Engineer: The binder, an antibody Fv, covers a patch of loops, strands and a little helix on a bacterial DUF4258 domain-containing protein.

Target: MEHFYRDVPGLGNVAVSRHAQEQMQKGDISESLFQKVLLSPTGSDIPDGQDVIWREREGIRIVILIDPTPNRGAKLVKTVYRVQQQASAHR

Starting design: VH: EVQLVESGGGVVQPGRSLRLSCAASGFTISSYGMHWVRQAPGKGPEWVAVIRVEGGRTHSADSVKGRFTISRDNSFNTLYLQMNSLGPEDTAVYYCARKGYVLDEDLRITGFQFWGQGTLVTVSS VL: QSVLTQPPSVSGAPGQRVTISCTGSSSNIGGNKDVHWYQQLPGRAPKLLIFDDDERPSGVPDRFSGSKSGTSASLAITGLQTEDEAYYYCQSFDRSINSYVFGGGTKVTVL

The predicted pose of the binder on its target:
């Protein structure tokens, strides 16, 4: 599995943490799905603090530390997990 | 040990400007997001602004946007808040703050773990 | 009005349990690990008491605990001591205004 991505749209360099890799295996999240979501056009990002964003698409959420960038200036994928897209039963 | 010391508070008239300083020790200020948080008398804290590591990007709360500018001087390890067009609603104790980090493989971010003791700004005619 | 709503005061006798509620909305509470709590003694800066809903920093006694359900969070203090008399604030990040938000605070009085 690729652990480092260059020129990610809106983010630049992005590293993938060991925890995020483990969570992808637990959640049966393929590298191709992860890459599809990570490399999406900008504008899908949801702020979760001034230092973290969510990049969420295709039923998964990628949680990215954008500041500080302690690993050679790379942003860090902290975790990845499946998000329930189910509307409430009454919708 | 991480220490933050604010200075530059005082009494100013409405419409005037004031610049606050926050001297940091025990860490390199350019390696962390740095924040200003204020607290009006008898009220809860109000987040004011952040300066981020990447590109020195900043963001400010809507209540101060366009009037306050956060900045830093890495050679003096000092954070600043330039406050323009001050009004009575800006009367508060101003704190500089930094988040904490749990040094593990997940690099967990805490809340605002480090605070100075604050500097009082009073805007009064 | 504070974005996060807390009761203005709670009280208890020494040794008792008190709880402090923090009510928000889906734009600020209800994500993962998004609520922090602070203790503020008179004349002092806030002190981080709980982070990430329920984690205690080193040096914070285990009689302080946090929990979260839906868009509400709670701080519990068990074995209440006179030194716990202080103001307590919850804090999160509000995505709709792209800003950190605090509750208005709760004064804990030890009887």
């Amino acid at each position: 599995m690729e652990h480092f991505y260059r020129d990610v749209p809106g983010l630049g360099n992005v590293a993938v943490s060991r925890h995020a890799q483990e969570q992808m295996q637990k959640g049966d999240i393929s590298e191709s799905l992860f890459q599809k979501v990570l490399l999406s056009p900008t504008g899908s990002d949801i702020p979760d603090g001034q230092d973290v964003i969510w990049r969420e698409r295709e039923g998964i959420r990628i949680v990215i530390l954008i500041d500080p960038t302690p690993n050679r200036g790379a942003k860090l994928v902290k975790t990845v997990y499946r998000v329930q897209q189910q509307a409430s039963a009454h919708r | 040990e991480v220490q933050l010391v604010e200075s530059g508070g005082g009494v100013v008239q409405p419409g005037r400007s004031l610049r606050l300083s926050c001297a940091a020790s025990g860490f390199t200020i350019s390696s962390y997001g740095m924040h200003w948080v204020r607290q009006a008398p008898g009220k809860g804290p109000e987040w004011v602004a952040v300066i981020r590591v990447e590109g020195g990007r900043t963001h400010s709360a809507d209540s101060v946007k366009g009037r306050f500018t956060i900045s830093r001087d890495n050679s003096f390890n000092t954070l600043y808040l330039q406050m323009n067009s001050l009004g009575p609603e800006d009367t508060a104790v101003y704190y500089c703050a930094r988040k904490g980090y749990v040094l593990d493989e997940d690099l967990r971010i805490t809340g605002f773990q480090f605070w100075g003791q604050g500097t009082l700004v009073t805007v009064s005619s | 009005q504070s974005v996060l709503t807390q009761p203005p005061s709670v009280s208890g006798a020494p040794g008792q349990r008190v709880t402090i509620s923090c009510t928000g909305s889906s734009s600020n509470i209800g994500g993962n690990k998004d609520v922090h709590w602070y203790q503020q003694l008179p004349g002092r800066a806030p002190k981080l008491l709980i982070f990430d809903d329920d984690e205690r920093p080193s040096g914070v006694p285990d009689r302080f605990s946090g929990s979260k359900s839906g868009t509400s969070a709670s701080l519990a203090i068990t074995g209440l001591q006179t030194e716990d008399e202080a103001y307590y604030y919850c804090q999160s990040f509000d995505r709709s205004i792209n800003s950190y938000v605090f509750g208005g605070g709760t004064k804990v009085t030890v009887l």

Analyst: Every structure and binding effect here is computed, not measured. Numbering runs sequentially along each chain. Binder residues are marked heavy or light, and the rest are the target's. Initially, light CDR3 lies against the loop around Q50, heavy CDR2 against D67 and P68, and heavy CDR3 reaches L65, P70 and K78.

Engineer: What's the verdict on heavy L107G?

Analyst: Unfavourable, with weaker predicted binding. The CDR3 leucine rests against L65 and P70, and its backbone hydrogen-bonds to K78. Glycine probably sacrifices that packing and loosens the loop, though no reliable pose emerges.

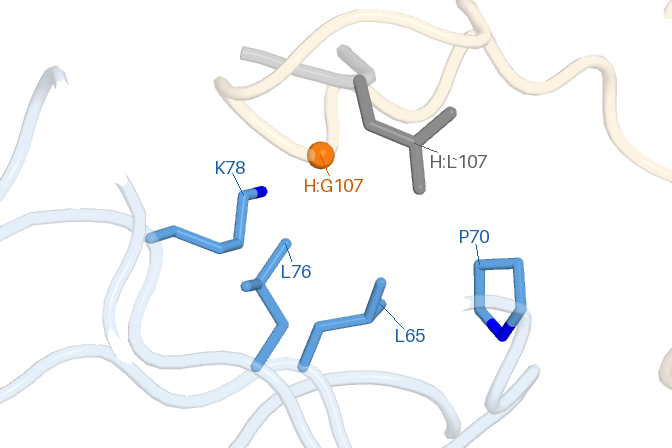
Heavy L107G near L65, P70 and K78, with the old side chain gray, the new orange and target residues blue. Each close-up shows one of several predicted models, with close polar atoms joined by dashes; the text goes by what most predictions agree on, which may be fewer bonds.

Engineer: Is heavy R52P+L107F with light F93M+Y100K likely to hurt the interaction?

Analyst: Yes, the prediction drops sharply. Heavy R52 normally touches I66 and D67, and both light CDR3 aromatics cover G49 and Q50. Proline could distort heavy CDR2, but with no dependable pose, blame can't be assigned.

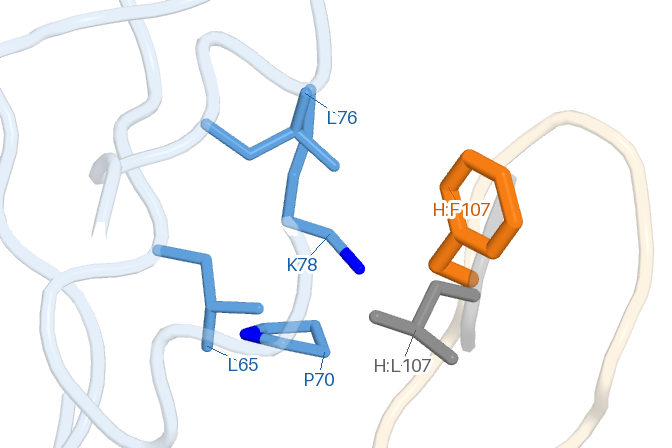
Heavy L107F near L65, P70 and K78, overlaid on the earlier pose.

Engineer: True or false: light Y100R binds less tightly than the working design.

Analyst: True, far less tightly in the model. The tyrosine lies against G49 and Q50, hydrogen-bonding to the Q50 backbone. Arginine leaves the pose uncertain, so this particular arrangement may depend on the ring.

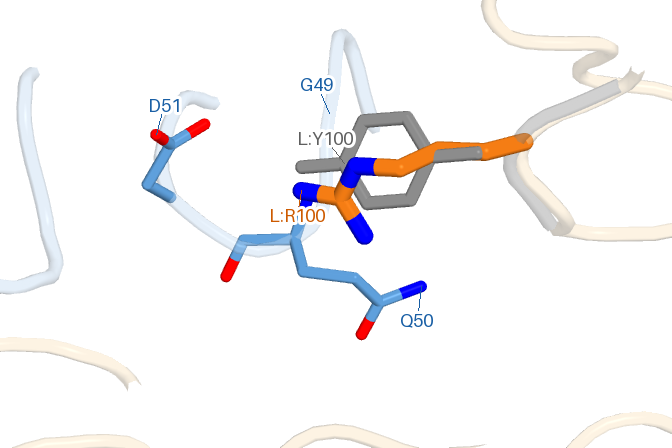
Light Y100R near G49, Q50 and D51, overlaid on the earlier pose.

Engineer: Is heavy E54R an upgrade?

Analyst: No, it's a large predicted downgrade, with no trustworthy pose. This CDR2 glutamate forms a salt bridge with K75, and reversing its charge plausibly turns attraction into repulsion.

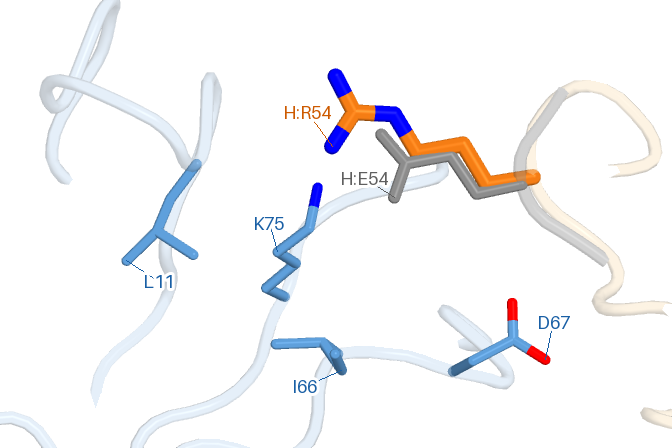
Heavy E54R near D67 and K75, overlaid on the earlier pose.

Engineer: Does heavy R52N+H59N+Y101F with light N98S improve binding?

Analyst: No, predicted binding declines steeply. Heavy H59 and light N98 ordinarily engage Q50, while heavy R52 and Y101 cover I66 through P68. The mutant can't be placed confidently, so the cause stays open.

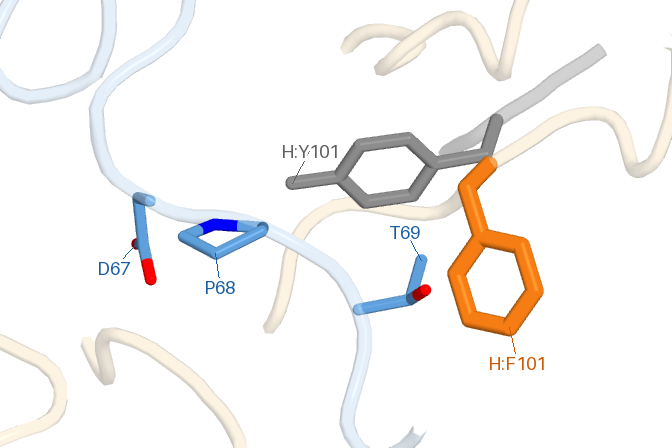
Heavy Y101F near D67, P68 and T69.

Engineer: Does heavy R52S+E54F with light F93Y+Y100T gain or lose affinity?

Analyst: It loses much of its predicted affinity, and the pose is unresolved. Phenylalanine can't keep the K75 salt bridge, and threonine offers Q50 less surface than tyrosine. Either could contribute.

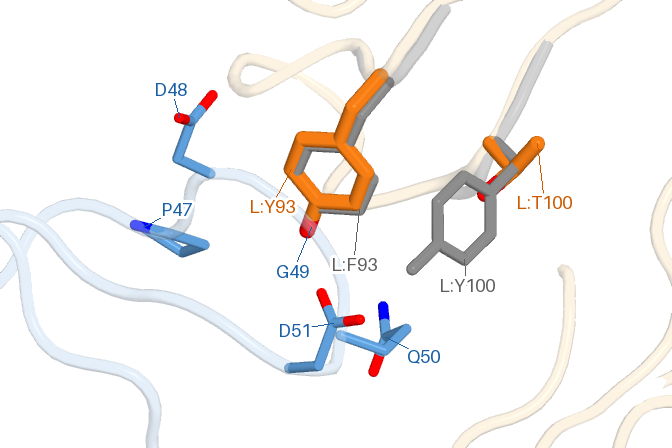
Light F93Y+Y100T near P47 through D51, overlaid on the earlier pose.

Engineer: What's the verdict on heavy G33S+K99V+R108N+I109V?

Analyst: Favourable: predicted binding improves, and this becomes the working design. In CDR1, heavy S33 adds a hydroxyl that hydrogen-bonds to D67. Heavy N108 hydrogen-bonds to K78, which the like-charged arginine only grazes. Heavy V109 keeps the L65 contact and adds a backbone bond to K78. Heavy V99 gives up the D51 salt bridge, but the pose shifts and heavy R52 takes it over. No single replacement can claim the gain.

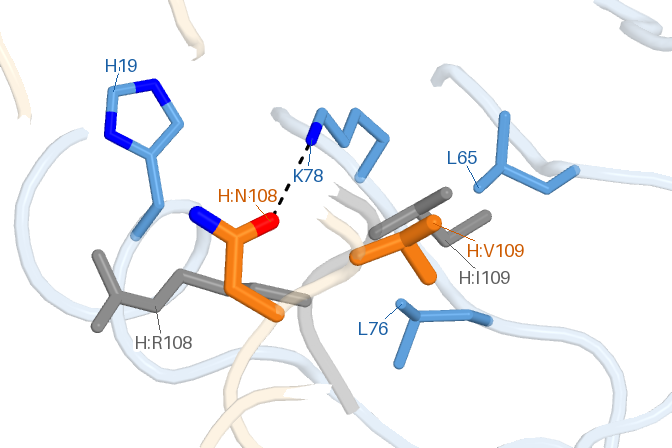
Heavy I109V+R108N near L65, L76 and K78, with the old binder overlaid on the new pose.

Engineer: Is heavy S31N+G100N with light Y100R likely to hurt?

Analyst: Yes, badly, according to the prediction, which finds no convincing pose. Heavy S31 only brushes P70, heavy G100 has no lasting contact, and light Y100 now skims Q50 and D51. Those contacts don't explain the drop.

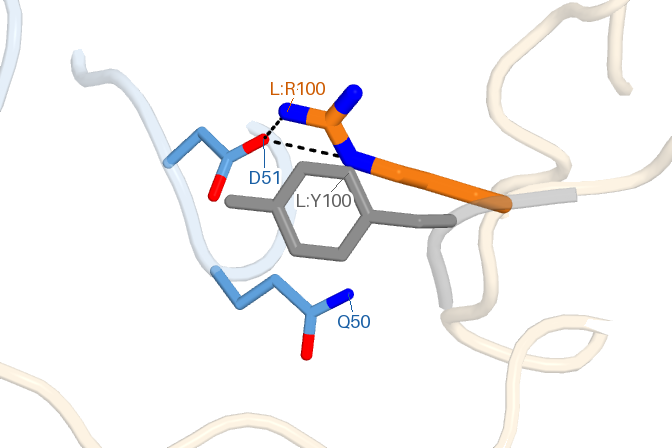
Light Y100R near Q50 and D51.

Engineer: True or false: heavy G55E binds less tightly.

Analyst: True, it's predicted to be far weaker, with an uncertain pose. This glycine makes no steady target contact, but CDR2 may need its backbone flexibility.

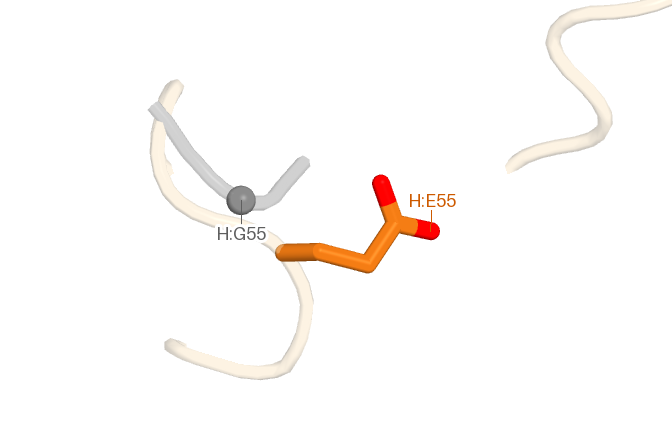
Heavy G55E, with no target residue close enough to draw.

Engineer: Is heavy G111Y an upgrade?

Analyst: No, it's a steep computed downgrade. Again the glycine has no regular target partner, and the mutant has no reliable pose. A bulky ring might crowd the base of CDR3.

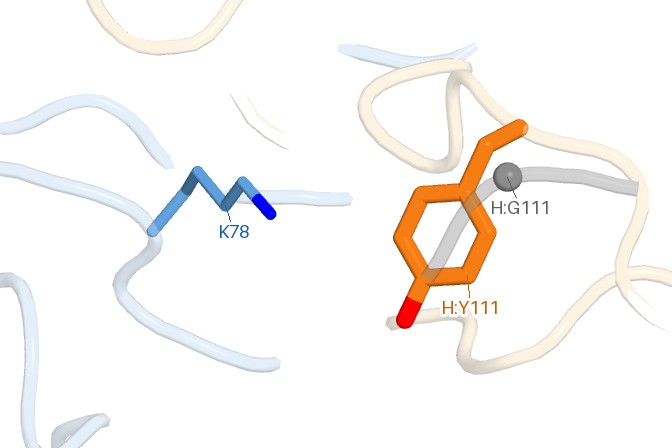
Heavy G111Y near K78, overlaid on the earlier pose.

Engineer: Does heavy R52H+V53L+D106G with light R95S improve binding?

Analyst: No, modelled binding falls heavily, leaving no clear pose. The replacements remove salt bridges from heavy R52 to D51 and D67, heavy D106 to R72, and light R95 to D48. Losing that charge pairing is a plausible cause.

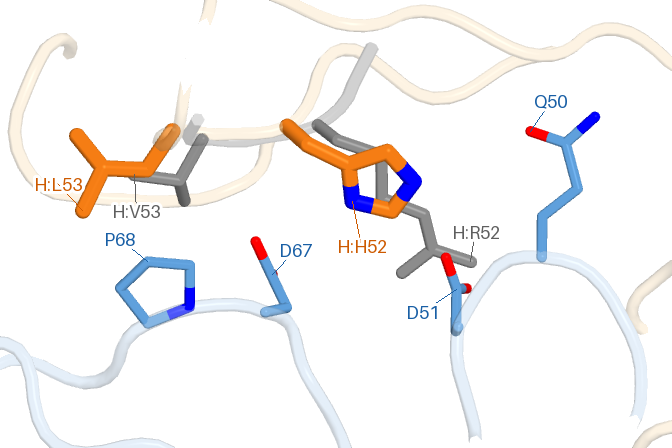
Heavy R52H+V53L near Q50, D51, D67 and P68.

Engineer: Does heavy S33R+V53F+N108D gain or lose affinity?

Analyst: It suffers a large predicted loss. Larger side chains replace the serine bonded to D67 and the valine against P68, while the K78 partner turns acidic. The charges look complementary, so crowding is a possibility, but no dependable pose confirms it.

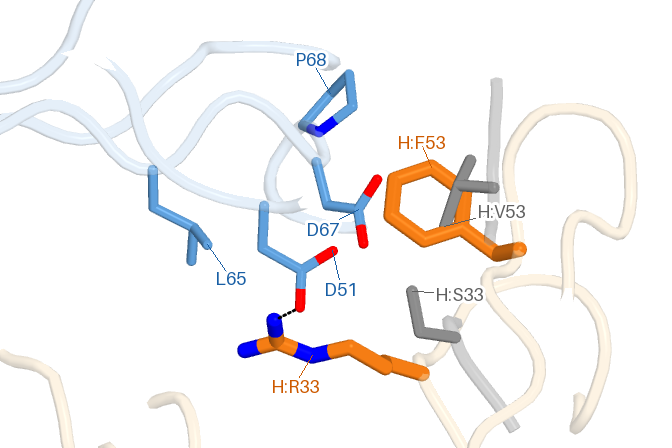
Heavy V53F+S33R near D51, L65, D67 and P68.

Engineer: What's the verdict on heavy L107F+V109M with light F93S?

Analyst: Favourable, with tighter predicted binding, so all three carry forward. Heavy L107 by now only grazes S17 and R18, whereas phenylalanine settles against P70 and N71, and aromatic rings often suit proline. Heavy M109 keeps the L65 packing without the K78 backbone bond. Light S93 lets go of G49 and Q50. Elsewhere, heavy D106 gains S17 and R18, and heavy R52 loses its D51 salt bridge. The credit belongs to the set.

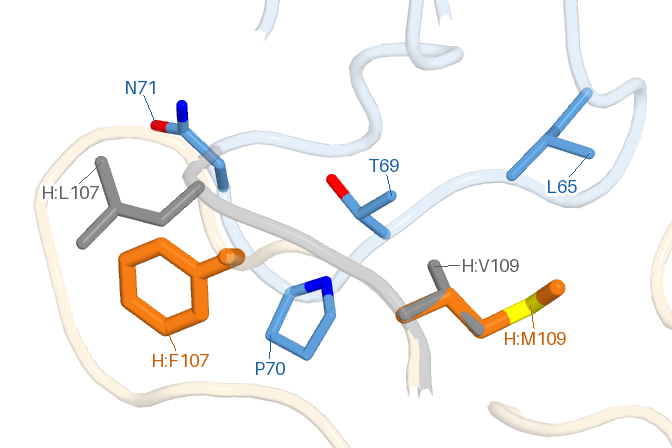
Heavy L107F+V109M near L65, P70 and N71, with the old binder overlaid on the new pose.

Engineer: Is heavy F107M with light S99L+Y100F likely to hurt?

Analyst: Yes, it's expected to weaken binding. Methionine still touches P70 and N71, and light L99 gains contact with Q50 and D51. However, light Y100 now hydrogen-bonds to D51, and phenylalanine, lacking the hydroxyl, loses steady target contact. That may outweigh the added packing.

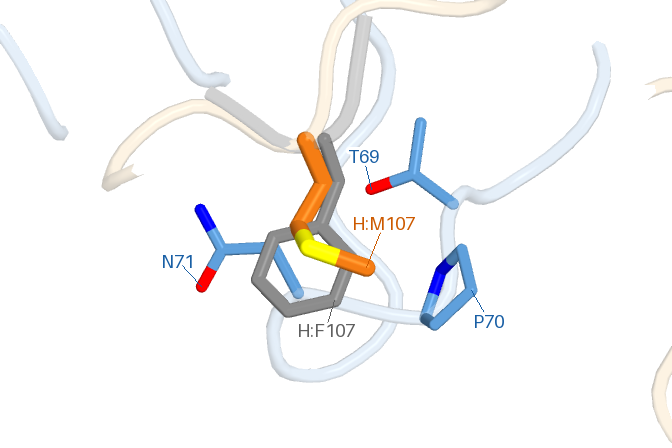
Heavy F107M near T69, P70 and N71.

Engineer: True or false: heavy S33N+H59N with light Y100L binds less tightly.

Analyst: True, by a wide predicted margin. The asparagines preserve the D67 bond and Q50 contact, but leucine disengages from Q50 and D51. The pose also shifts, separating heavy V53 from P68 and heavy E54 from K75. A nonpolar residue at light 100 again looks unsuitable, though it isn't isolated.

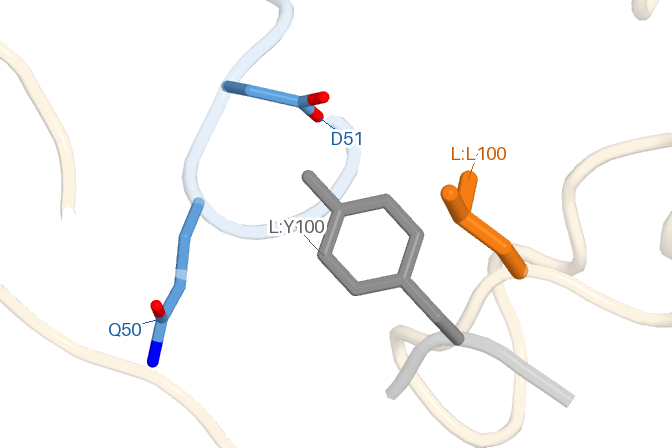
Light Y100L near Q50 and D51.

Engineer: Is light Y100R an upgrade on the present working design?

Analyst: Yes, it's a predicted upgrade, and it's kept. Arginine maintains the Q50 packing, hydrogen-bonds to Q50 and swaps tyrosine's hydrogen bond to D51 for a salt bridge. Heavy R52 regains its own D51 bridge. The same replacement fares badly in the starting design, where heavy K99 already pairs with D51. Removing that lysine can't be the whole story, since the mutant combining it with heavy S31N+G100N also fares badly. Its value apparently depends on the surrounding residues and pose.

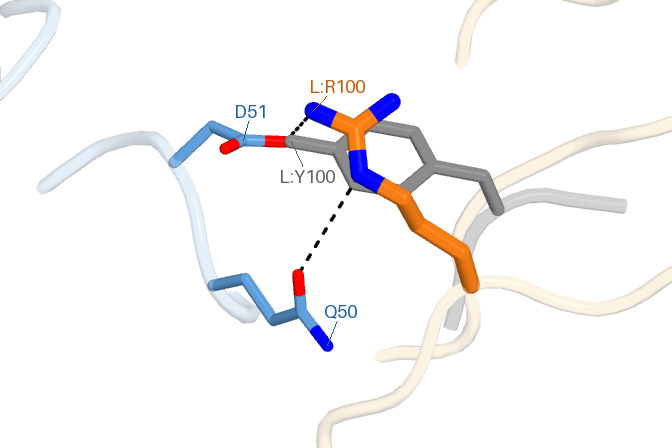
Light Y100R near Q50 and D51.

Engineer: Does light K33P improve binding?

Analyst: No, computed binding declines. This CDR1 lysine forms a salt bridge with D48 and hydrogen-bonds to its backbone. Proline does neither, and new heavy CDR3 contacts with P70, N71 and K78 apparently don't compensate.

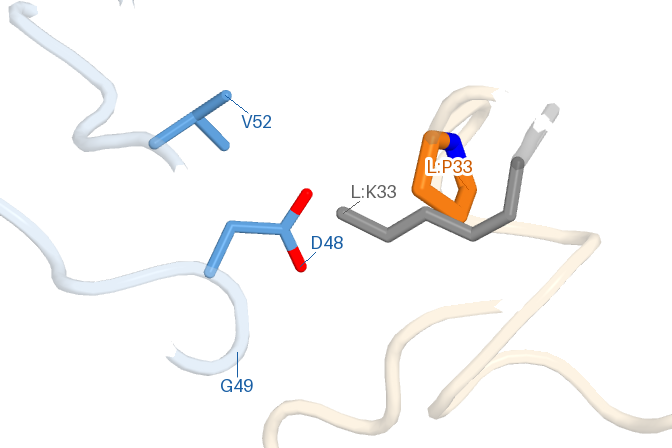
Light K33P near D48, G49 and V52.

Engineer: Which design is best overall?

Analyst: The one with heavy G33S+K99V+L107F+R108N+I109M and light F93S+Y100R. Its modelled interface is confident, and its predicted binding far exceeds the starting design's.

Final design: VH: EVQLVESGGGVVQPGRSLRLSCAASGFTISSYSMHWVRQAPGKGPEWVAVIRVEGGRTHSADSVKGRFTISRDNSFNTLYLQMNSLGPEDTAVYYCARVGYVLDEDFNMTGFQFWGQGTLVTVSS VL: QSVLTQPPSVSGAPGQRVTISCTGSSSNIGGNKDVHWYQQLPGRAPKLLIFDDDERPSGVPDRFSGSKSGTSASLAITGLQTEDEAYYYCQSSDRSINSRVFGGGTKVTVL

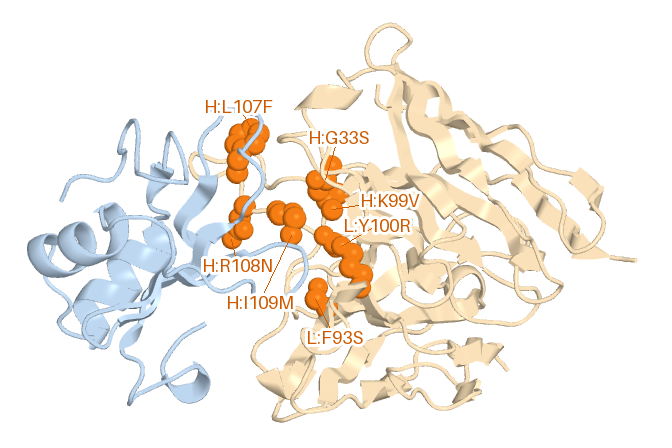
The final complex, with the target pale blue, the binder pale orange and side chains differing from the start as orange spheres.

Engineer: So what does this target want from a binder?

Analyst: The predictions favour positive side chains around its acidic residues: light K33 and R95 at D48, light R100 at D51 once the surroundings suit it, and heavy R52 at D51 and D67. They also favour an acid at heavy 54 facing K75, and small polar partners, with heavy S33 at D67 and light N98 at Q50. Between these, the best design packs heavy V53 on P68, an aromatic heavy F107 on P70 and a hydrophobic heavy M109 on L65.

They disfavour breaking those charge pairs, stripping heavy 107 to glycine and enlarging heavy G55 or G111. Nonpolar residues at light 100 also look unpromising, though that evidence comes only from combined replacements.